# Reading a nanobody's interface with alpha-ribazole phosphatase

The starting design is a nanobody set against alpha-ribazole phosphatase from Bacteroidota, touching it mainly through CDR2 and CDR3. All structures here are predicted, and every verdict on binding is calculated from them, not measured.

Target sequence: MEIHLIRHTAVENPENLCYGFAEMPLRENYVEDCKALDLGEEFDLVISSPSERCCLVGDHFKFDYTTDERLREMNFGSWEMKKWSEIPEKEINPWYQDFVNVKVPDGESLLDMEVRVSEFWKELTRRKDVSKVLIVTHGGVIRLIIRQILQFPLENLFHIQIDYGRKVIIRVSEDHVFIKGMNI

Starting nanobody: QVQLQESGGGLVQAGGSLKLSCTASGLTDDIVSLGWFRQIARKKREFVASIKLKSGETNYLDSVKGRFIISRDDAKNTLYLQMNSLKPEDTAVYYCAARRDLESWEFILGPFYWGQGTQVTVSS

In silico complex, binder last:
Amino acid sequence: MEIHLIRHTAVENPENLCYGFAEMPLRENYVEDCKALDLGEEFDLVISSPSERCCLVGDHFKFDYTTDERLREMNFGSWEMKKWSEIPEKEINPWYQDFVNVKVPDGESLLDMEVRVSEFWKELTRRKDVSKVLIVTHGGVIRLIIRQILQFPLENLFHIQIDYGRKVIIRVSEDHVFIKGMNI
Amino acid sequence: QVQLQESGGGLVQAGGSLKLSCTASGLTDDIVSLGWFRQIARKKREFVASIKLKSGETNYLDSVKGRFIISRDDAKNTLYLQMNSLKPEDTAVYYCAARRDLESWEFILGPFYWGQGTQVTVSS
């Protein structure tokens, strides 16, 4: 199985709002951003995050995609749509100290997110009826999938950079898994 | 360029007090809080206290709450930590820190500027 993981194109966020589950618009010229993507035309399966910013990429290419809630970005709970600078110190400081284990108020921890992304990845990679898959999702989800393969500590997740509109290509067989391309 | 310089560390007996100072220069508009961290050798830096620049909101490590008081003098760009009722377990190198605003959670590993540190030693 060959799996293409793509991060949605750039969003419009001039105020530095915190967002994950909340909807955030793509920037005005996103159609041009999408034209720059070389996704190939033949995928047996296309799965998107339900977030509008991911679905718009699938819509641009006219893919017949399904959605999966486990492909959403981090649930930032009560922090959603607040400026990062306006999040209370009492809440954000513990998170800075241990972003892996600290649950955002009314949201999830990175561990909670890792569980749902890991379950999605295990279900996908067990399928025998598909050979070439496109996943349209977010930077956090792609990093967690890379982590499933490389098994490094979650504290190191953000040493990986996946830019907007870039992808990771993974090949999965019975005997091995390897990353064919990263941030391409 | 953001520069942070600590002073006021030293040796003190248990139950005593110290006041740390940190002079800050070159603070950019994206600095959202100032704070103090401490480190025992070979351990991870531990949050001690912070103050948000716009609101004045303070936050403290539970074990120092009620004993330590963070404050600042905006006119002098100076951050203070008043440490009262000191215990031997407060012995550490104390660092002044400035925290930048985040654009995204993916930059969580690098939002801090650090001072050089000042040694605080509490003898029994």
């Amino acid at each position: 199985m060959e799996i293409h993981l793509i991060r949605h194109t750039a969003v419009e966020n001039p105020e530095n709002l915190c967002y994950g589950f909340a909807e955030m618009p793509l920037r005005e010229n996103y159609v041009e951003d999408c034209k720059a993507l070389d996704l190939g035309e033949e995928f047996d399966l296309v799965i998107s995050s339900p977030s509008e910013r991911c679905c718009l990429v699938g819509d641009h290419f006219k893919f017949d995609y399904t959605t999966d809630e486990r492909l959403r970005e981090m649930n930032f709970g009560s922090w959603e749509m607040k400026k990062w600078s306006e999040i209370p110190e009492k809440e954000i400081n513990p998170w800075y100290q241990d972003f892996v284990n600290v649950k955002v108020p009314d949201g999830e921890s990175l561990l909670d997110m890792e569980v749902r992304v890991s379950e999605f990845w295990k279900e996908l990679t067990r399928r025998k009826d598909v050979s070439k898959v496109l996943i349209v999702t977010h930077g956090g989800v792609i990093r967690l999938i890379i982590r499933q393969i490389l098994q490094f500590p979650l504290e190191n997740l953000f040493h990986i950079q996946i830019d907007y509109g870039r992808k990771v290509i993974i090949r999965v067989s019975e005997d091995h898994v390897f990353i064919k391309g990263m941030n391409i | 360029q953001v520069q942070l310089q600590e002073s006021g560390g030293g040796l003190v007996q248990a139950g005593g007090s110290l006041k740390l100072s940190c002079t800050a220069s070159g603070l950019t508009d994206d600095i959202v809080s100032l704070g103090w961290f401490r480190q025992i050798a070979r351990k991870k830096r531990e949050f001690v206290a912070s103050i948000k620049l716009k609101s004045g909101e303070t936050n403290y490590l539970d074990s120092v709450k009620g004993r330590f008081i963070i404050s600042r003098d905006d006119a002098k760009n100076t951050l203070y930590l008043q440490m009262n009722s000191l215990k031997p377990e407060d012995t550490a190198v104390y660092y002044c820190a400035a925290r930048r605003d985040l654009e995204s959670w993916e930059f969580i590993l690098g939002p801090f500027y650090w001072g050089q540190g000042t040694q605080v030693t509490v003898s029994s």

Numbering runs sequentially along each chain, without an antibody scheme. The binder's CDR3 lies against an aromatic patch that includes target Trp84, Trp95, Tyr96 and Phe158, while CDR2 meets target Glu89. Each variant is built on and compared with the baseline, the best design so far. Mutations are always in the binder.

## Lysine 52 to arginine, glutamate 103 to proline

Lys52 in CDR2 forms a salt bridge with target Glu89 and hydrogen bonds to the backbone of target Ser85 and Ile87. Glu103 in CDR3 rests on target Asn16. What follows from changing both?

The pair is predicted to be tolerated, leaving the baseline in place. Arginine keeps the charge and those polar bonds, while proline only grazes the target.

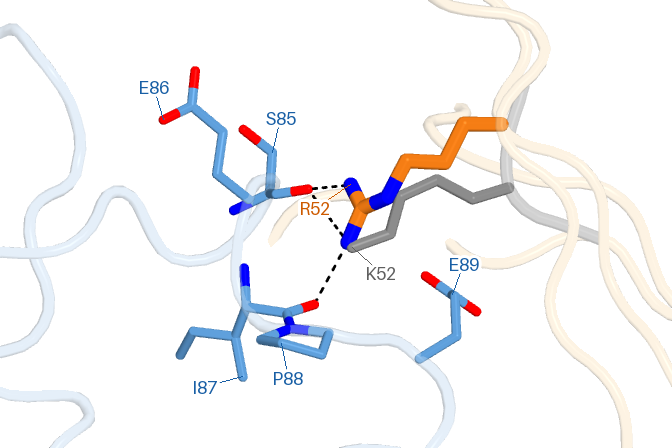
Lysine 52 to arginine near target Ser85, Ile87 and Glu89, with the old side chain gray, the new one orange and target residues blue. Here and below, any dashes link polar atoms that lie close in one sampled model; the description keeps to bonds found in a majority of the models.

## Glutamate 57 to aspartate, asparagine 59 to histidine, serine 104 to histidine

In CDR2, Glu57 touches target Pro88 and bonds to the backbone of Glu89, and Asn59 lies against target Glu89 and Lys90. Ser104 in CDR3 skims target Trp84. How does the triple mutation fare?

It ranks far lower, with no reliable placement on the target. Shorter reach at 57 or added bulk at 59 or 104 could be responsible.

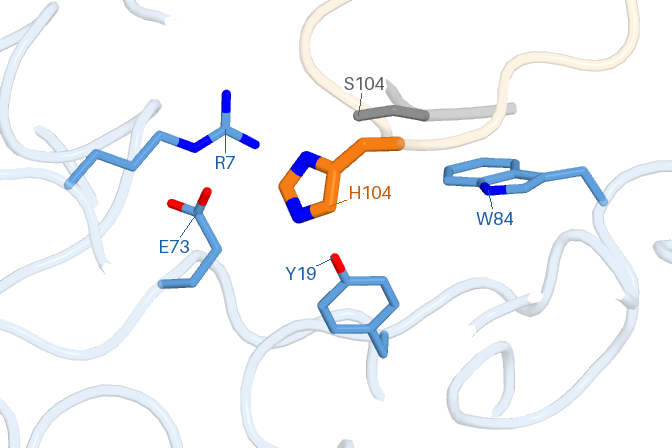
Serine 104 to histidine near target Arg7, Tyr19, Glu73 and Trp84.

## Glutamate 103 to proline

What happens when the side chain resting on target Asn16 becomes proline, with nothing else changed?

The ranking holds steady, and so does the baseline. Pro103 brushes target Asn16 and Trp84, and binder Glu106 loses a hydrogen bond to target Gln161. Neither that bond nor the charge at 103 appears essential.

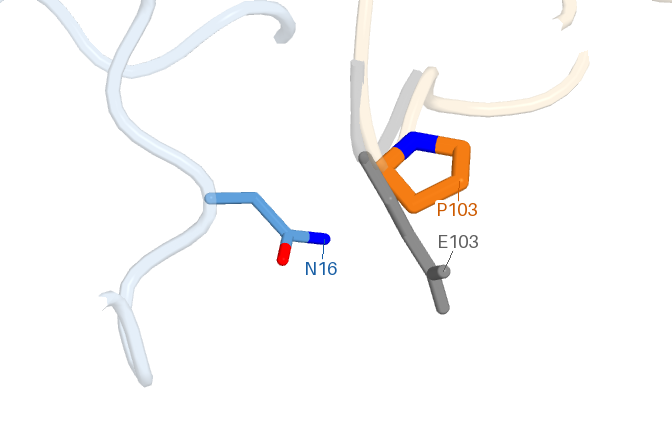
Glutamate 103 to proline beside target Asn16.

## Aspartate 101 to lysine, leucine 102 to glutamate, serine 104 to alanine

In CDR3, Asp101 bonds to the backbone of target Ser85, Leu102 packs against target Trp84 and Tyr96, and Ser104 lightly meets Trp84. What do these replacements do?

They are predicted to impair binding severely, and no dependable pose emerges. Reversing one charge and placing another against aromatic rings are both plausible causes, though neither is isolated.

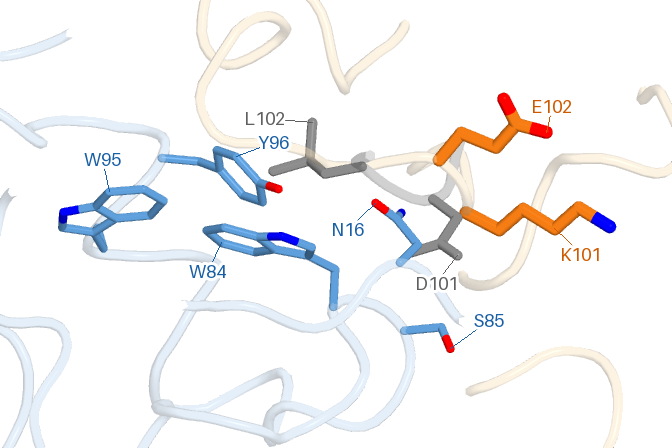
Leucine 102 to glutamate and aspartate 101 to lysine near target Trp84, Ser85 and Tyr96.

## Arginine 99 to glutamine

Arg99 in CDR3 pairs with target Glu89 and both packs against and hydrogen bonds to target Tyr96. How does glutamine compare?

This single mutation is computed to be highly unfavorable, leaving the nanobody's position uncertain. Glutamine is shorter and neutral, so arginine's charge and reach probably matter here.

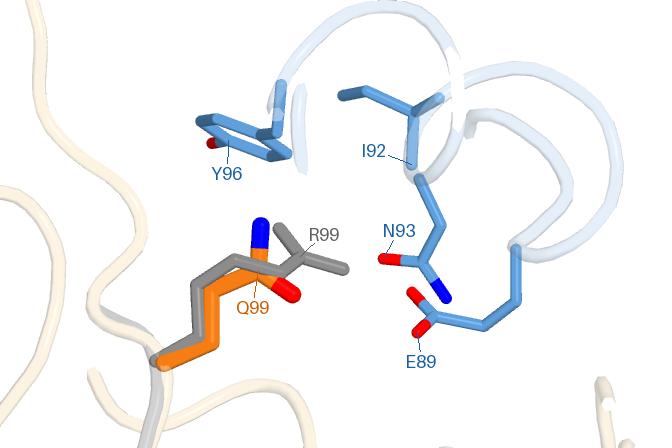
Arginine 99 to glutamine near target Glu89 and Tyr96, with the variant laid onto the earlier design's pose.

## Leucine 109 to isoleucine

Leu109 in CDR3 lies against target Phe99, Phe158 and His159. Does moving its branch point matter?

The variant ranks level with the baseline, which stays. Isoleucine retains the contacts with Phe158 and His159, suggesting that the one with Phe99 is expendable.

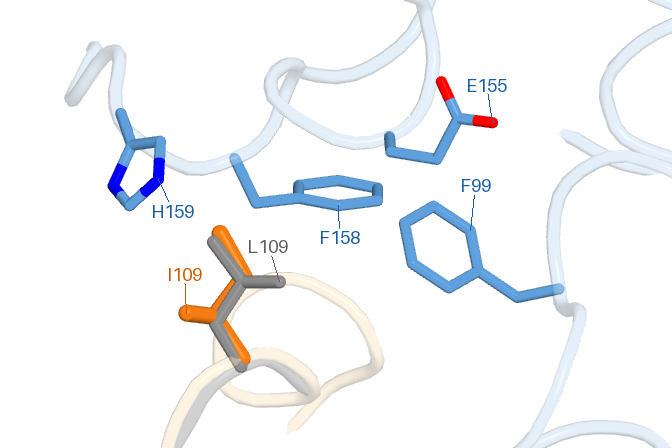
Leucine 109 to isoleucine near target Phe99, Phe158 and His159.

## Serine 50 to glutamine, leucine 109 to proline

Ser50 in CDR2 hydrogen bonds to target Glu89 and Asn93, while Leu109 covers target Phe99, Phe158 and His159. What comes of this pairing?

The modelled interface deteriorates sharply, and no trustworthy pose remains. Glutamine may crowd the space that serine fits, or proline may distort CDR3.

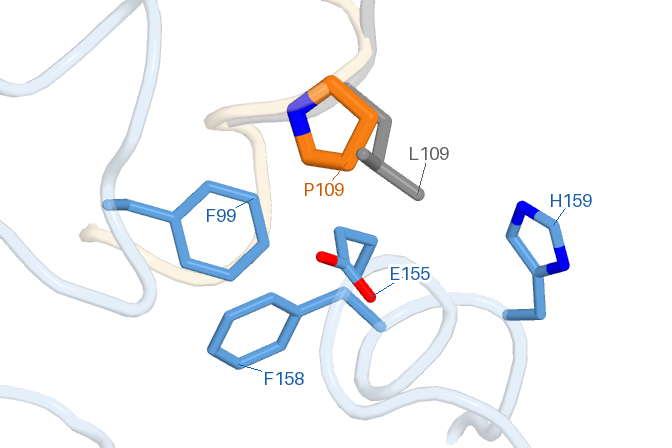
Leucine 109 to proline near target Phe99, Phe158 and His159.

## Leucine 109 to glycine

What if the side chain touching target Phe99, Phe158 and His159 is removed altogether?

The loss is predicted to be tolerated, and the baseline is unchanged. Gly109 makes no lasting target contact, so leucine's packing apparently contributes little.

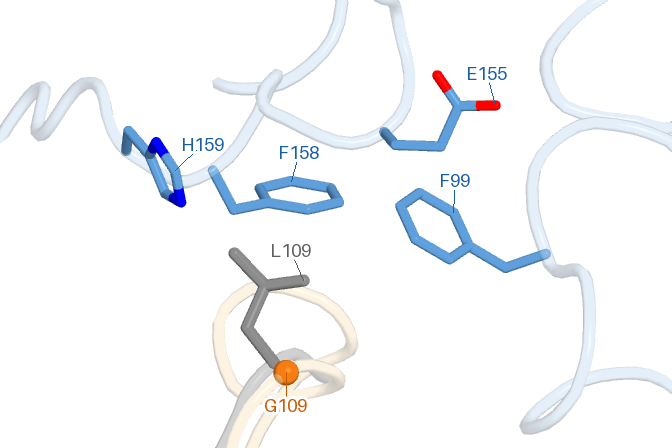
Leucine 109 to glycine near target Phe99, Phe158 and His159.

## Isoleucine 108 to tryptophan, leucine 109 to methionine

Ile108 in CDR3 nestles among target Trp95, Tyr96, Phe99 and Phe158, with Leu109 alongside. How do these other hydrophobic residues compare?

The variant ranks lower. Trp108 merely grazes target Phe158 and His159, and Met109 loses steady contact. Since position 109 tolerates glycine, the likelier cause is that tryptophan is too large for isoleucine's niche.

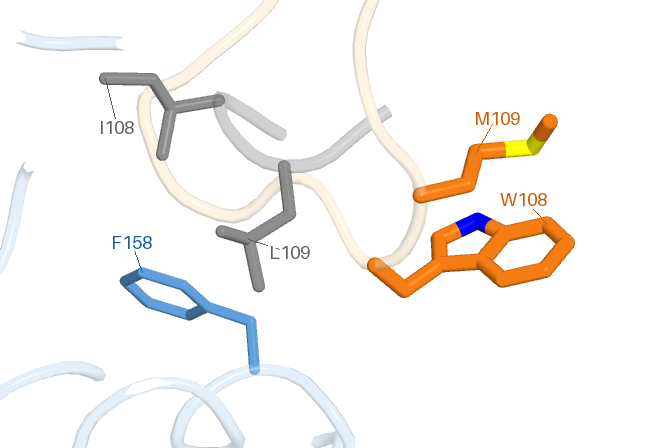
Isoleucine 108 to tryptophan and leucine 109 to methionine near target Phe158, with the old binder laid onto the new pose.

## Tryptophan 105 to proline, glutamate 106 to aspartate

Trp105 in CDR3 fills a pocket lined by target residues including Met74, Phe76, Trp84, Trp95, Leu110 and Phe158. Glu106 forms salt bridges with target Arg7 and Arg143. What is the effect of shrinking both?

It is predicted to be very damaging, with no convincing pose. Proline probably cannot fill the pocket, and aspartate may fall short of the arginines, but the two effects cannot be separated.

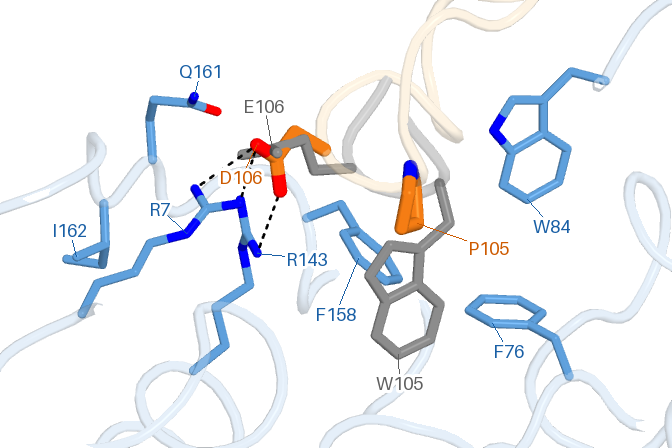
Tryptophan 105 to proline and glutamate 106 to aspartate near target Arg7, Phe76, Trp84 and Arg143.

## Proline 111 to glycine

Pro111 in CDR3 packs against target Tyr96. What happens without its ring?

The modelled interface improves greatly, and this variant becomes the baseline. Gly111 hardly meets Tyr96, but framework Lys44 gains a salt bridge with target Asp98, and framework Phe37 reaches target Asn93. Binder Asp101 and Leu102 give up contacts with target Ser85 and Tyr96, respectively. A more flexible loop may let the whole nanobody settle differently.

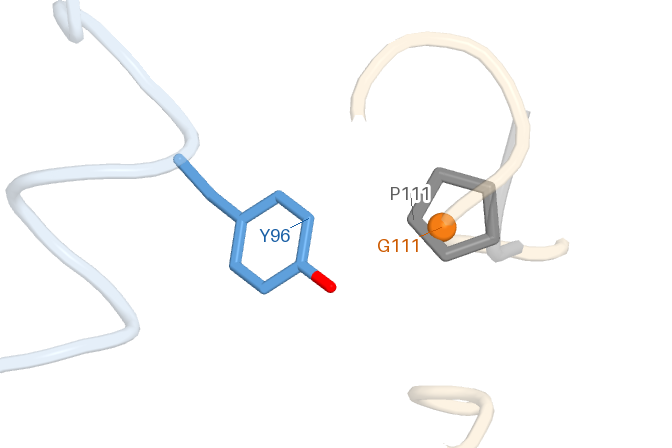
Proline 111 to glycine beside target Tyr96.

## Lysine 52 to arginine, phenylalanine 107 to tyrosine

Lys52 now bonds to the backbone of target Ser85 and touches Glu89 without a salt bridge. Phe107 in CDR3 has no steady target contact. How does this pair rank?

It ranks higher, and both mutations are carried forward. Arg52 restores the salt bridge with target Glu89 and the backbone bond to Ile87, while Tyr107 remains out of contact. This may explain why arginine made no evident difference earlier, when lysine already had those bonds, although tyrosine could also contribute.

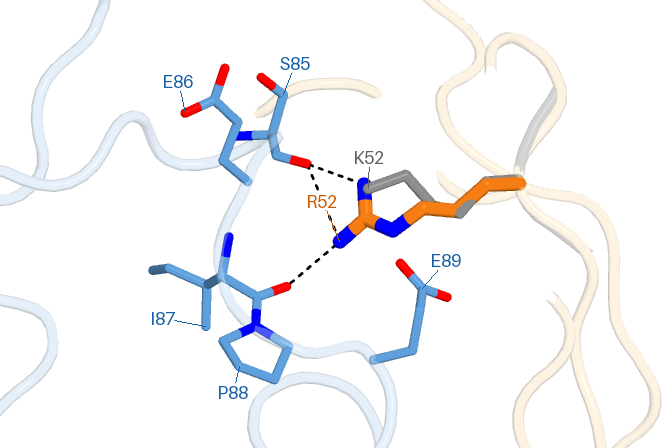
Lysine 52 to arginine near target Ser85, Ile87 and Glu89.

## Glutamate 103 to proline

Glu103 still rests on target Asn16. What does proline do on the current baseline?

It is computed to be neutral, so the baseline stands. Pro103 skims target Asn16 and Trp84, and binder Leu102 regains target Tyr96 without evident benefit.

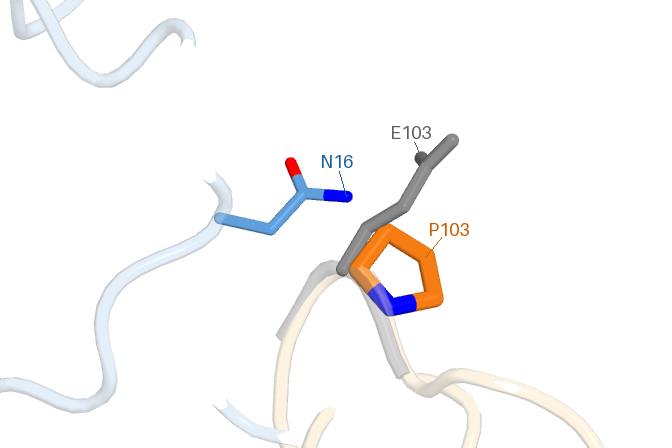
Glutamate 103 to proline beside target Asn16.

## Asparagine 59 to aspartate, leucine 102 to valine, glutamate 103 to proline

Asn59 touches target Glu89 and Lys90, Leu102 touches target Trp84, and Glu103 touches target Asn16. What do these mutations do together?

They are predicted to improve binding, and all three join the baseline. Asp59 and Val102 keep their predecessors' partners, while Pro103 makes only glancing contacts. Aspartate may complement the charge of target Lys90, but the contacts do not clearly explain the gain, and no single mutation can take the credit.

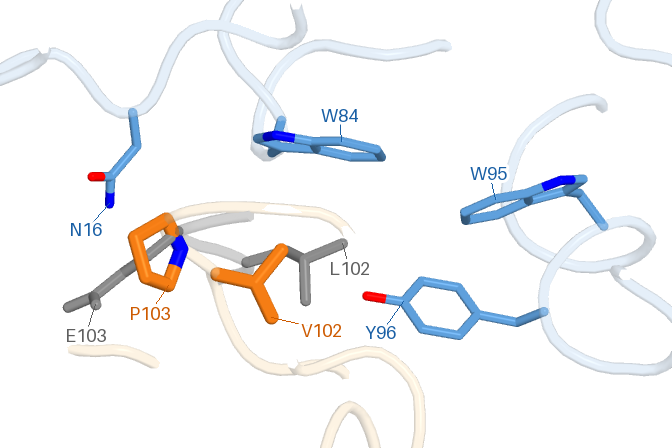
Leucine 102 to valine and glutamate 103 to proline near target Asn16 and Trp84.

## Serine 104 to leucine, leucine 109 to arginine

Ser104 brushes target Trp84, and Leu109 lies against target Phe158 and His159. How does the design respond?

It ranks far lower. Leu104 packs among target Trp95, Tyr96, Phe99 and Phe158, while Arg109 finds no steady partner. Binder Val32 loses target Ser85, and binder Ser50 loses its bond to target Glu89. Leucine may be intruding on the niche of binder Ile108, though arginine could share the blame.

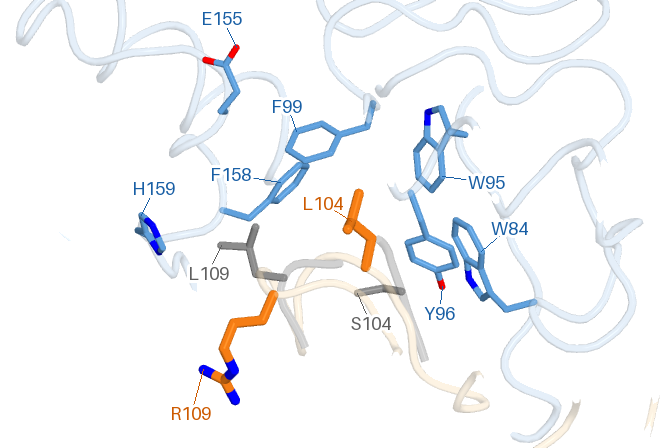
Leucine 109 to arginine and serine 104 to leucine near target Trp95, Tyr96, Phe99 and Phe158.

## Glutamate 106 to phenylalanine

Glu106 pairs with target Arg7 and Arg143. How does an aromatic ring fare in its place?

The swap is computed to be unfavorable. Phe106 packs against target Gly139, Gly140, Arg143 and Phe158, but this apparently fails to repay the lost salt bridges.

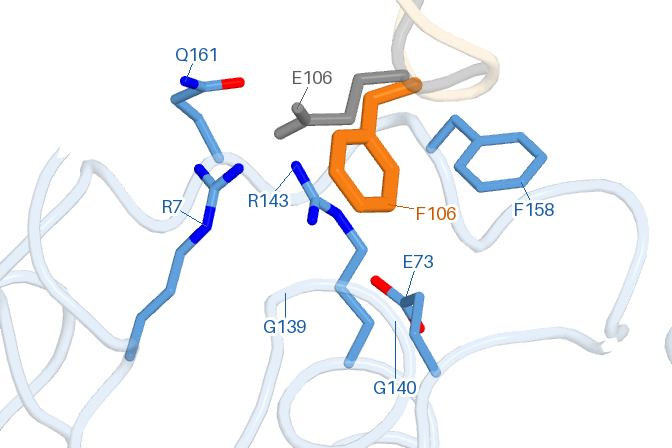
Glutamate 106 to phenylalanine near target Arg7, Gly140, Arg143 and Phe158.

## Valine 32 to alanine

Val32 in CDR1 leans on target Ser85. What does trimming it do?

The modelled interface deteriorates markedly. Ala32 loses steady contact, and binder Asp101 and Val102 let go of target Asn16 and Trp84, respectively. Valine may help brace CDR3 as well as touching the target.

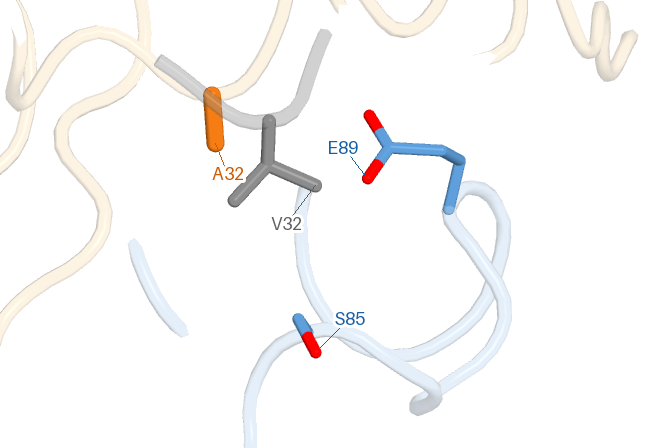
Valine 32 to alanine near target Ser85 and Glu89.

## Isoleucine 108 to phenylalanine, glycine 111 to tyrosine

Ile108 sits among target Trp95, Tyr96, Phe99 and Phe158, and Gly111 just reaches Tyr96. What comes of adding rings at both positions?

The combination is predicted to be strongly damaging. Tyr111 packs against target Tyr96, but Phe108 loses target Trp95 and Phe158, and binder Ser50 loses its bond to target Glu89. Either ring may push the loop out of place.

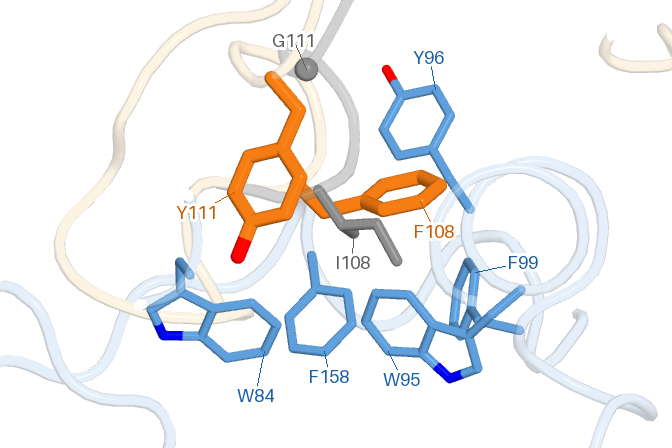
Isoleucine 108 to phenylalanine and glycine 111 to tyrosine near target Trp95, Tyr96, Phe99 and Phe158.

## The final design and what the target favors

The best design carries Arg52, Asp59, Val102, Pro103, Tyr107 and Gly111. It ranks far higher than the start, with a confidently predicted interface.

Final nanobody: QVQLQESGGGLVQAGGSLKLSCTASGLTDDIVSLGWFRQIARKKREFVASIRLKSGETDYLDSVKGRFIISRDDAKNTLYLQMNSLKPEDTAVYYCAARRDVPSWEYILGGFYWGQGTQVTVSS

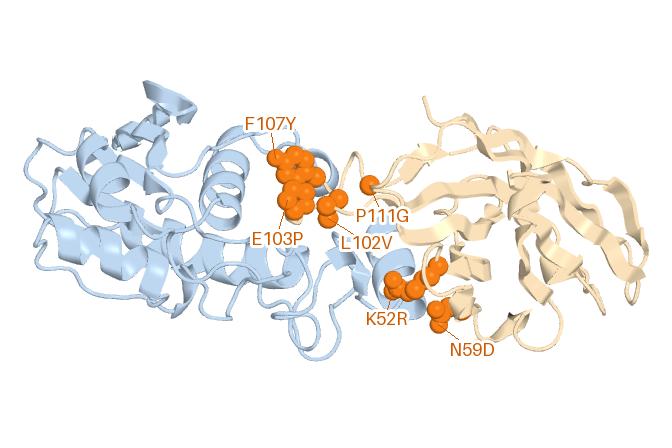
The final complex, with the target pale blue, the binder pale orange and side chains that differ from the start as orange spheres.

The predictions favor a CDR3 with a large aromatic residue, Trp105, in the target's pocket, and a compact hydrophobic one, Ile108, against target Trp95, Tyr96, Phe99 and Phe158. They also favor complementary charges: binder Glu106 facing target Arg7 and Arg143, and binder Arg99 and Arg52 facing target Glu89, with Ser50 hydrogen bonding alongside. Binder Val32 is worth keeping, and glycine at 111 brings the clearest gain attributable to one mutation. Binder position 103 accepts proline, and 109 accepts isoleucine or glycine.

The predictions argue against glutamine at binder position 99, phenylalanine at 106 and alanine at 32. Bulkier side chains at 50, 104, 108 and 111 also call for caution, although they appear only alongside other mutations. On this target, new hydrophobic packing is not expected to help if it displaces a close fit or a salt bridge.